Mutating an antibody Fv against a bacterial ribosome silencing factor

The target is a bacterial ribosome silencing factor: MGCKEYKSIKMTKTTNPKKISLMLVEELAEEVKLINVEKKITWTKNFIIATAQNKTHLRTLRESTKIWLKKNGLEGINPEGSEAESEWSLLDLGDTIIHLMTPAARDYWDIDGLVEECLIVYES

The starting Fv, numbered sequentially along each chain: VH: QVQLVQSGAEVKKPGSSVKVSCKASGGLSDYGSVSWVRQAPGQGLEWMGGILLYLDLANYAQKFQGRVTITADESSAYMELSSLRSEDTAVYYCATDPESGFLGRMDYWGQGTLVTVSS VL: DIQMTQSPSTLSASVGDRVTITCRASQNIYDYLAWYQQKPGKAPNLLIYKASSLFTGVPSRFSGSGSGTEFTLTISSLQPDDLATYYCQQNNSRDTFGQGTKVEVK

The predicted pose of the binder on its target:
Amino acid sequence: MGCKEYKSIKMTKTTNPKKISLMLVEELAEEVKLINVEKKITWTKNFIIATAQNKTHLRTLRESTKIWLKKNGLEGINPEGSEAESEWSLLDLGDTIIHLMTPAARDYWDIDGLVEECLIVYES
Amino acid sequence: QVQLVQSGAEVKKPGSSVKVSCKASGGLSDYGSVSWVRQAPGQGLEWMGGILLYLDLANYAQKFQGRVTITADESSAYMELSSLRSEDTAVYYCATDPESGFLGRMDYWGQGTLVTVSS
Amino acid sequence: DIQMTQSPSTLSASVGDRVTITCRASQNIYDYLAWYQQKPGKAPNLLIYKASSLFTGVPSRFSGSGSGTEFTLTISSLQPDDLATYYCQQNNSRDTFGQGTKVEVK
């Protein structure tokens, strides 16, 4: 299998992924899911998957999430793969990976299918 | 600029498999994707599938589901096609979107690998 | 699968002509449409992404337009270097390419 392993896991103080999921719903993200992915993913525990309405909303969701994380003592997280033109923003908290996606990005790779047999902890 | 260098041409017998490699100088971006496209002689472009590198998550065209496997490591992507037939004779290209791989855009292309399937 | 149909299949034009190639999708793909140029014996090159955005280094005589199911690639003044085959590609769901449009010299 020559798979690429993700090796940069950033652990934060204390995360409550349910609170993050609820914040995303308050910020009008759609189809928000918190999933325990340990059955499928060896290098993290949770995915939060959320759909932005469009690229503009994706940008504001990302910024709102970064502000929320800072207020909750998670300052210093340096997320990767995020650009103003991006249709997917990834925020890596170590034990939780937040995926903010446009509808097209979420459908193209079918990330929901990757984790469909995993435990859904919260669903909006 | 991303430079993609593919493995050399291959001649294969029907029923066998081929594995084509695609090496990125300077490595593959964690947040990119690699797509595989083939082109039979005198024909158009045909998407086979791609891999989202961060999640090691492959997506395949329905036509190739079950015969194609796409994988990657830190510097290279690989495409393996099994149960080869003569109609699989084609030039196989890899292509990458190094920054926003979520929609399979093909910003930079390898030089192509000719695979000939004949008895 | 989303079907992409290009027209025309072959187009003859003179240097300096305005060239228009169309691409139709079998269902709404919003603006998730790219255009590629391929010269004989070479890999394709990206020209246009998101229906109308010009890729880095591509001459401004190339432009793209459209959304939904109808898309157009335009070359405002054909140059000798533009003689190639052009492909559209949807990337809304499981990429598909159009069958190609070969641009030839009259």
């Amino acid at each position: 299998m020559g798979c690429k392993e993700y090796k940069s896991i950033k652990m934060t103080k204390t995360t409550n992924p349910k609170k993050i999921s609820l914040m995303l719903v308050e910020e009008l993200a759609e189809e928000v899911k918190l999933i325990n992915v340990e059955k499928k993913i060896t290098w993290t525990k949770n995915f939060i998957i959320a759909t932005a309405q469009n690229k503009t909303h994706l940008r504001t969701l990302r910024e709102s999430t970064k502000i929320w994380l800072k207020k909750n003592g998670l300052e210093g997280i340096n997320p990767e793969g995020s650009e103003a033109e991006s249709e997917w923003s990834l925020l890596d908290l170590g034990d939780t990976i937040i995926h903010l996606m446009t509808p097209a990005a979420r459908d193209y790779w079918d990330i929901d299918g990757l984790v469909e047999e995993c435990l859904i902890v919260y669903e909006s | 600029q991303v430079q993609l260098v593919q493995s050399g041409a291959e001649v294969k017998k029907p029923g066998s498999s081929v594995k084509v490699s695609c090496k990125a100088s300077g490595g593959l971006s964690d947040y990119g994707s690699v797509s595989w496209v083939r082109q039979a002689p005198g024909q158009g472009l045909e998407w086979m599938g791609g891999i989202l590198l961060y999640l090691d998550l492959a997506n395949y065209a329905q036509k190739f589901q079950g015969r194609v496997t796409i994988t990657a490591d830190e510097s290279s992507a690989y495409m393996e096609l099994s149960s080869l037939r003569s109609e699989d004779t084609a030039v196989y290209y890899c292509a990458t979107d190094p920054e926003s791989g979520f929609l399979g855009r093909m910003d930079y292309w390898g030089q192509g690998t000719l695979v000939t399937v004949s008895s | 699968d989303i079907q992409m149909t290009q027209s025309p299949s072959t187009l003859s034009a003179s240097v300096g002509d305005r060239v228009t190639i169309t691409c139709r999708a079998s269902q709404n793909i919003y603006d998730y449409l790219a255009w590629y140029q391929q010269k004989p014996g070479k890999a394709p090159n990206l020209l246009i992404y998101k229906a109308s955005s010009l890729f880095t280094g591509v001459p401004s005589r190339f432009s793209g337009s459209g959304s939904g199911t109808e898309f157009t690639l335009t070359i405002s003044s054909l140059q000798p270097d533009d003689l190639a085959t052009y492909y559209c590609q949807q990337n809304n769901s499981r990429d598909t390419f159009g069958q190609g449009t070969k641009v030839e010299v009259k």

Every structure and binding outcome here is computed, and none is measured in an experiment.

Round 1. Heavy L52 rests against target W109. What does L52T do?

Prediction: Predicted binding is greatly reduced, and the starting design remains the parent. No reliable pose emerges, so the new contacts are unknown. Threonine may be too short and polar to cover the tryptophan ring.

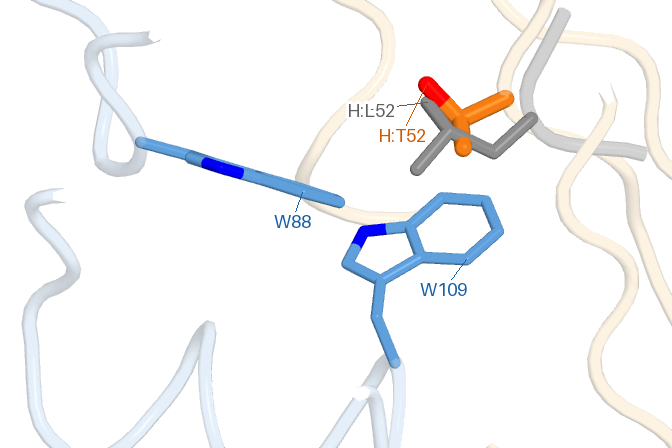
Heavy L52T beside target W88 and W109, with the old side chain gray, the new one orange and target residues blue. Here and below, any dashes link polar atoms that lie close in one sampled model; the description keeps to bonds found in a majority of the models.

Round 2. Heavy L28 has no consistent contact with the target. What follows from L28F?

Prediction: The mutation is expected to enhance affinity and joins the parent. F28 makes no consistent contact either. Elsewhere, heavy F102 gains target E85 and heavy Y31 loses target G81. The contacts do not clearly explain the benefit, which may be indirect.

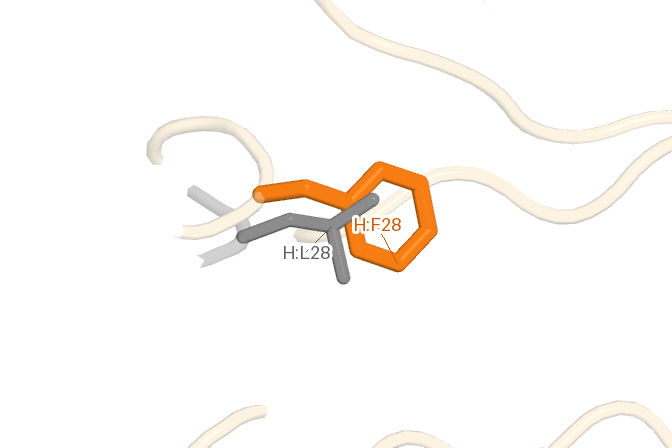
Heavy L28F, with no target residue near enough to draw.

Round 3. Heavy S100 only grazes target W109. How does S100L fare?

Prediction: Predicted binding is greatly improved, and the mutation is carried forward. The leucine lies against target E80, W88 and L90, probably burying nonpolar surface that serine leaves uncovered.

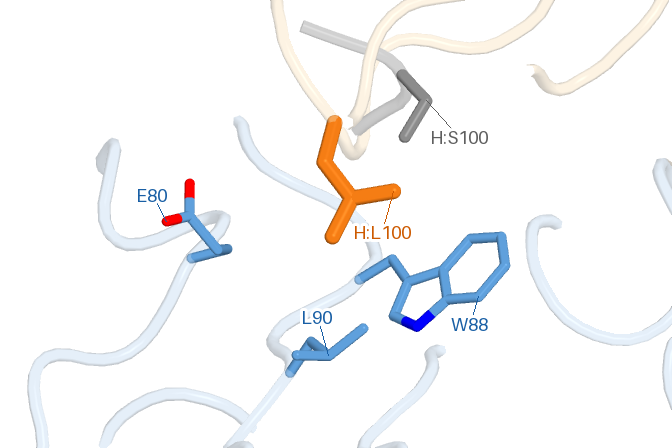
Heavy S100L with target E80, W88 and L90.

Round 4. Heavy L52 touches target W88 and W109, while light D95 lies against target Y108 and hydrogen-bonds to it. What about heavy L52M with light D95M?

Prediction: The pair is expected to reduce affinity sharply, so the parent stays. Both methionines keep those neighbors, but the hydrogen bond disappears, and heavy L55 loses target L114. The missing bond or a poorer fit at heavy 52 could be responsible.

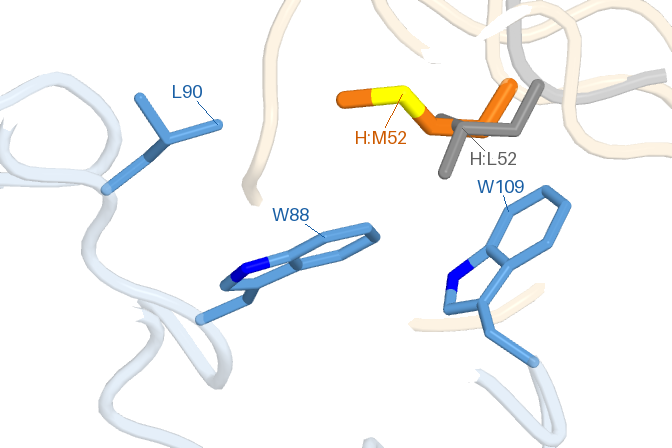
Heavy L52M with target W88, L90 and W109.

Round 5. Light N91 brushes target Y108. What happens when N91G removes its side chain?

Prediction: Predicted binding is essentially unchanged, and the parent is kept. Glycine has similarly faint contact with target Y108, suggesting that the asparagine contributes little.

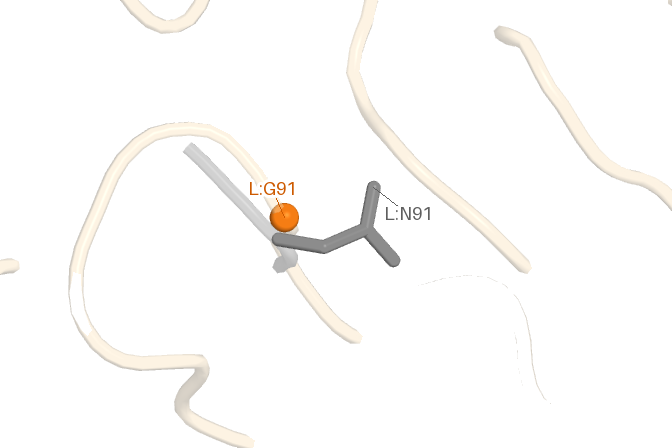
Light N91G, with no target residue near enough to draw.

Round 6. Heavy L100 contacts target E80, W88 and L90, and heavy L103 contacts target E87, A104, A105 and Y108. What do L100F and L103T do together?

Prediction: Predicted binding is greatly reduced, and neither mutation is kept. The pose shifts, F100 retains only target W88 and L90, and T103 has no lasting contact. Threonine may be too small for its patch, or phenylalanine too bulky; this round cannot separate the two.

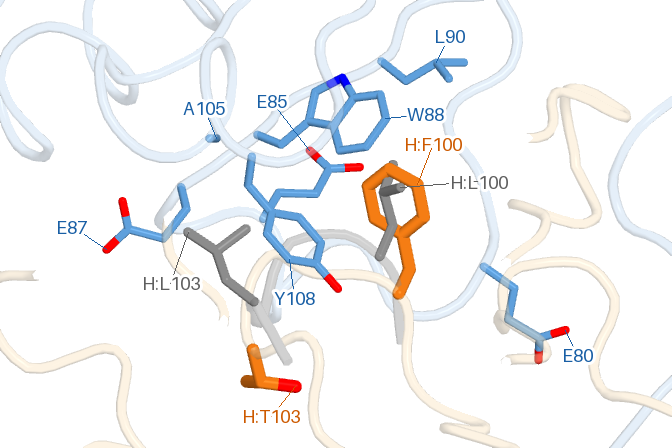
Heavy L100F and L103T with target E80, E87, W88, L90, A105 and Y108.

Round 7. Heavy L100 sits against target E80, W88 and L90, while light N92 skims target Y108. What comes of heavy L100G with light N92Y?

Prediction: The combination is expected to reduce affinity and is set aside. Light Y92 reaches target A104, but heavy G100 loses the leucine's contacts, and heavy G101 loses its backbone hydrogen bond to target E87. Removing the leucine is the likelier cause, given round 3, though it is not isolated here.

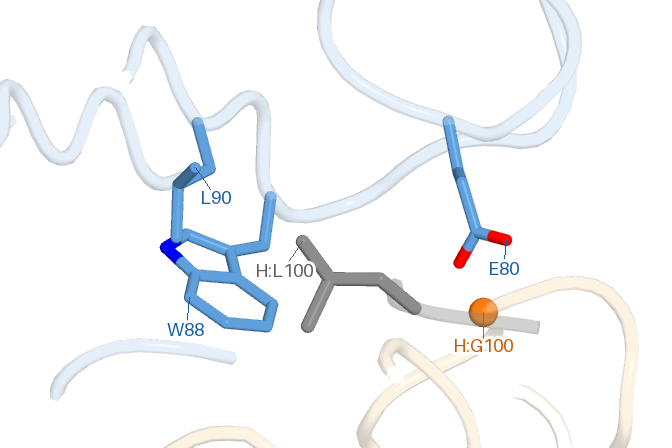
Heavy L100G with target E80, W88 and L90.

Round 8. Heavy Y54 nestles against target W43, L90 and H99. What is the effect of Y54N?

Prediction: Predicted binding is greatly reduced, leaving the parent in place. Asparagine touches only target Y6, and neighboring heavy L55 loses target F47, I111 and L114. The aromatic ring probably both covers nonpolar surface and helps seat the loop.

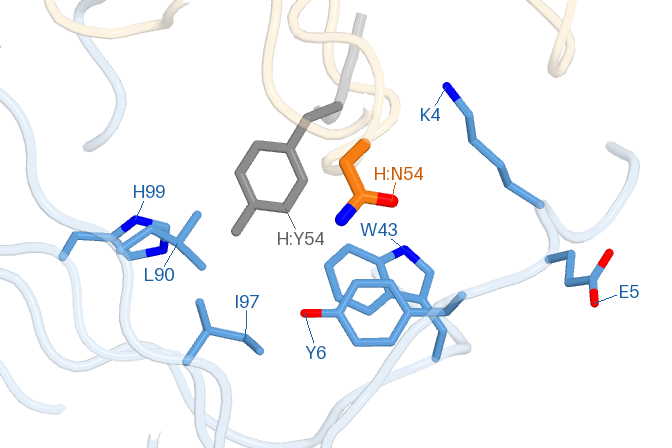
Heavy Y54N with target Y6, W43, L90 and H99.

Round 9. Heavy L55 meets target W43, F47, W88, I111 and L114, and heavy F102 meets target E83 and E85. How do L55E and F102R fare together?

Prediction: They are expected to reduce affinity greatly and are dropped. In a shifted pose, E55 trades its nonpolar partners for contact and a hydrogen bond with target H99. R102 lies on target W88 and bonds through its backbone to target W109, without pairing with the glutamates. Placing a charge in the hydrophobic site at heavy 55 is plausibly costly, though either mutation could contribute.

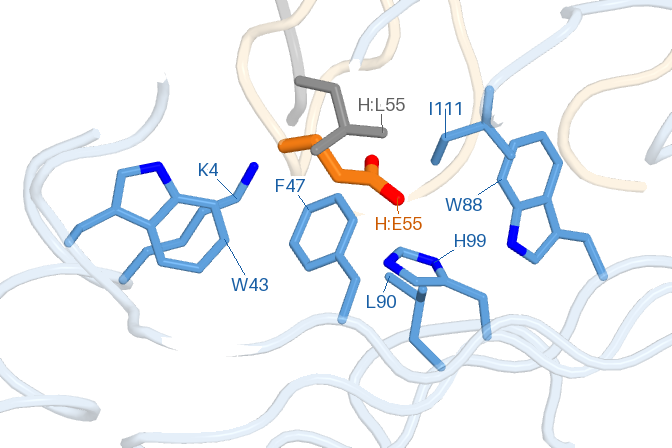
Heavy L55E with target W43, F47, W88, H99 and I111.

Round 10. Heavy Y54 contacts target W43, L90 and H99, and light N92 grazes target Y108. What about heavy Y54F with light N92L?

Prediction: Predicted binding is improved, and both mutations enter the parent. Heavy F54 keeps the tyrosine's partners, adds target Y6 and W88, and hydrogen-bonds through its backbone to Y6. Light L92 only brushes target A104 and Y108. Losing the hydroxyl may let the ring settle more snugly, but neither mutation is tested alone.

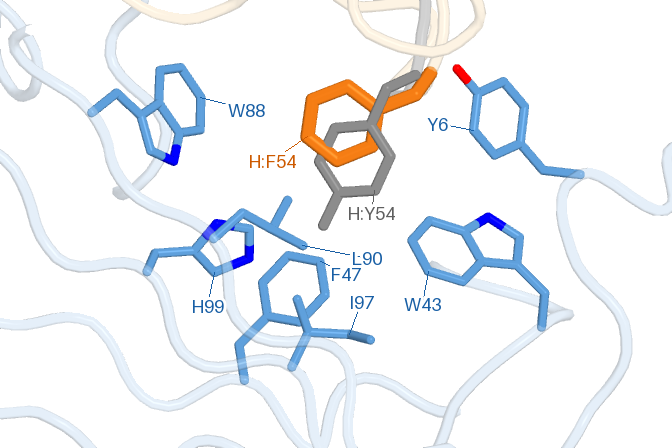
Heavy Y54F with target Y6, W43, W88, L90 and H99.

Round 11. Heavy F102 lies along target E83, E85 and S86. What does F102W do?

Prediction: Predicted binding is about unchanged, so the parent keeps phenylalanine. Tryptophan touches the same residues, and a new salt bridge between light D31 and target K55 brings no evident gain. This polar target loop may offer a larger ring little more to bury.

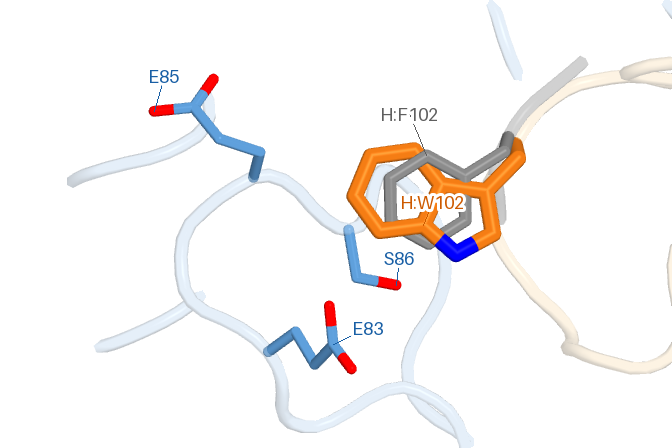
Heavy F102W with target E83, E85 and S86.

Round 12. Heavy G50 makes glancing contact with target W109. What follows from G50L?

Prediction: The mutation is expected to reduce affinity sharply and is not kept. Leucine now presses on target W109, but heavy L57 and N59 lose their contact with it. The added bulk probably displaces neighbors that already fit.

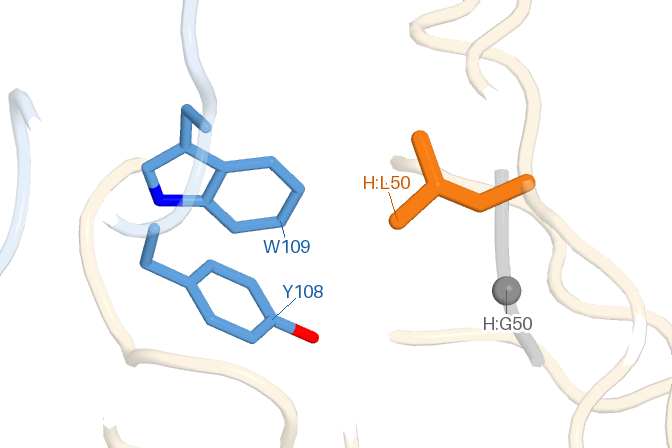
Heavy G50L with target Y108 and W109.

Round 13. Heavy L53 just reaches target Y6. How does L53V fare?

Prediction: Predicted binding is essentially unchanged, and the parent stands. Valine has no consistent target contact, which suggests that this position is peripheral.

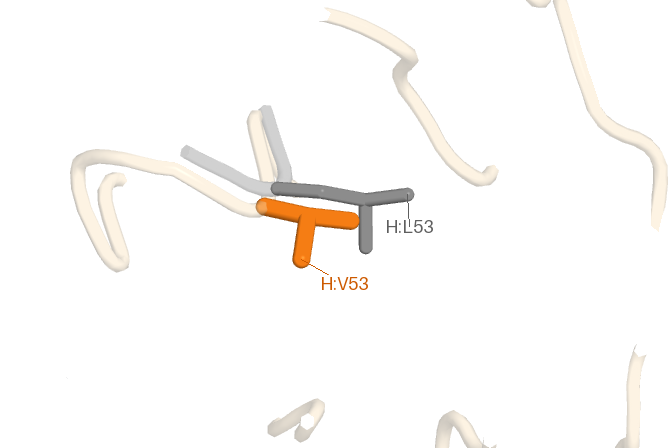
Heavy L53V, with no target residue near enough to draw.

Round 14. Heavy Y31 leans on target E80 and L90, while light N91 skims target Y108. What comes of heavy Y31T with light N91S?

Prediction: Predicted binding is reduced, and the pair is dropped. Heavy T31 has no lasting contact, while light S91 still skims target Y108. Since light 91 tolerates glycine, losing the tyrosine ring is the likelier cause.

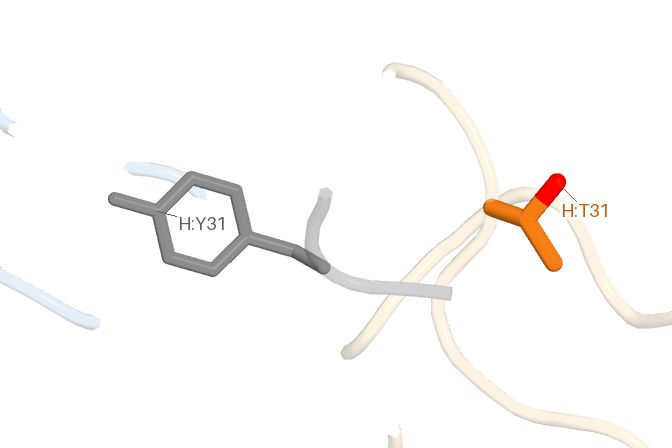
Heavy Y31T, with the old binder laid onto the new pose and no target residue near enough to draw.

Which design is best overall? The parent from round 10, carrying heavy L28F, Y54F and S100L and light N92L, has greatly improved predicted binding over the start.

Its sequence: VH: QVQLVQSGAEVKKPGSSVKVSCKASGGFSDYGSVSWVRQAPGQGLEWMGGILLFLDLANYAQKFQGRVTITADESSAYMELSSLRSEDTAVYYCATDPELGFLGRMDYWGQGTLVTVSS VL: DIQMTQSPSTLSASVGDRVTITCRASQNIYDYLAWYQQKPGKAPNLLIYKASSLFTGVPSRFSGSGSGTEFTLTISSLQPDDLATYYCQQNLSRDTFGQGTKVEVK

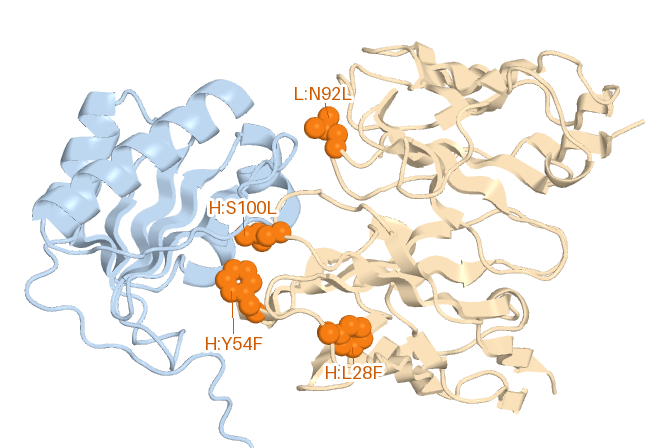
The final complex, with the target pale blue, the binder pale orange and side chains that differ from the start as orange spheres.

What does this target want from a binder? The predictions favor closely fitted nonpolar side chains over target W43, F47, W88, L90 and W109, supplied by the heavy chain's CDR loops. That means an aromatic ring at heavy 54 and leucines at heavy 52, 55 and 100, with L100 giving the clearest single gain. Phenylalanine at heavy 28 also helps, apparently indirectly.

Less certainly, because the evidence comes from paired mutations, they favor keeping heavy Y31, heavy L103 and the hydrogen bond from light D95 to target Y108. Heavy 53 tolerates valine, heavy 102 tryptophan and light 91 glycine. The predictions argue against small polar replacements for the main nonpolar contacts, against bulk at heavy 50 and, probably, against charge at heavy 55.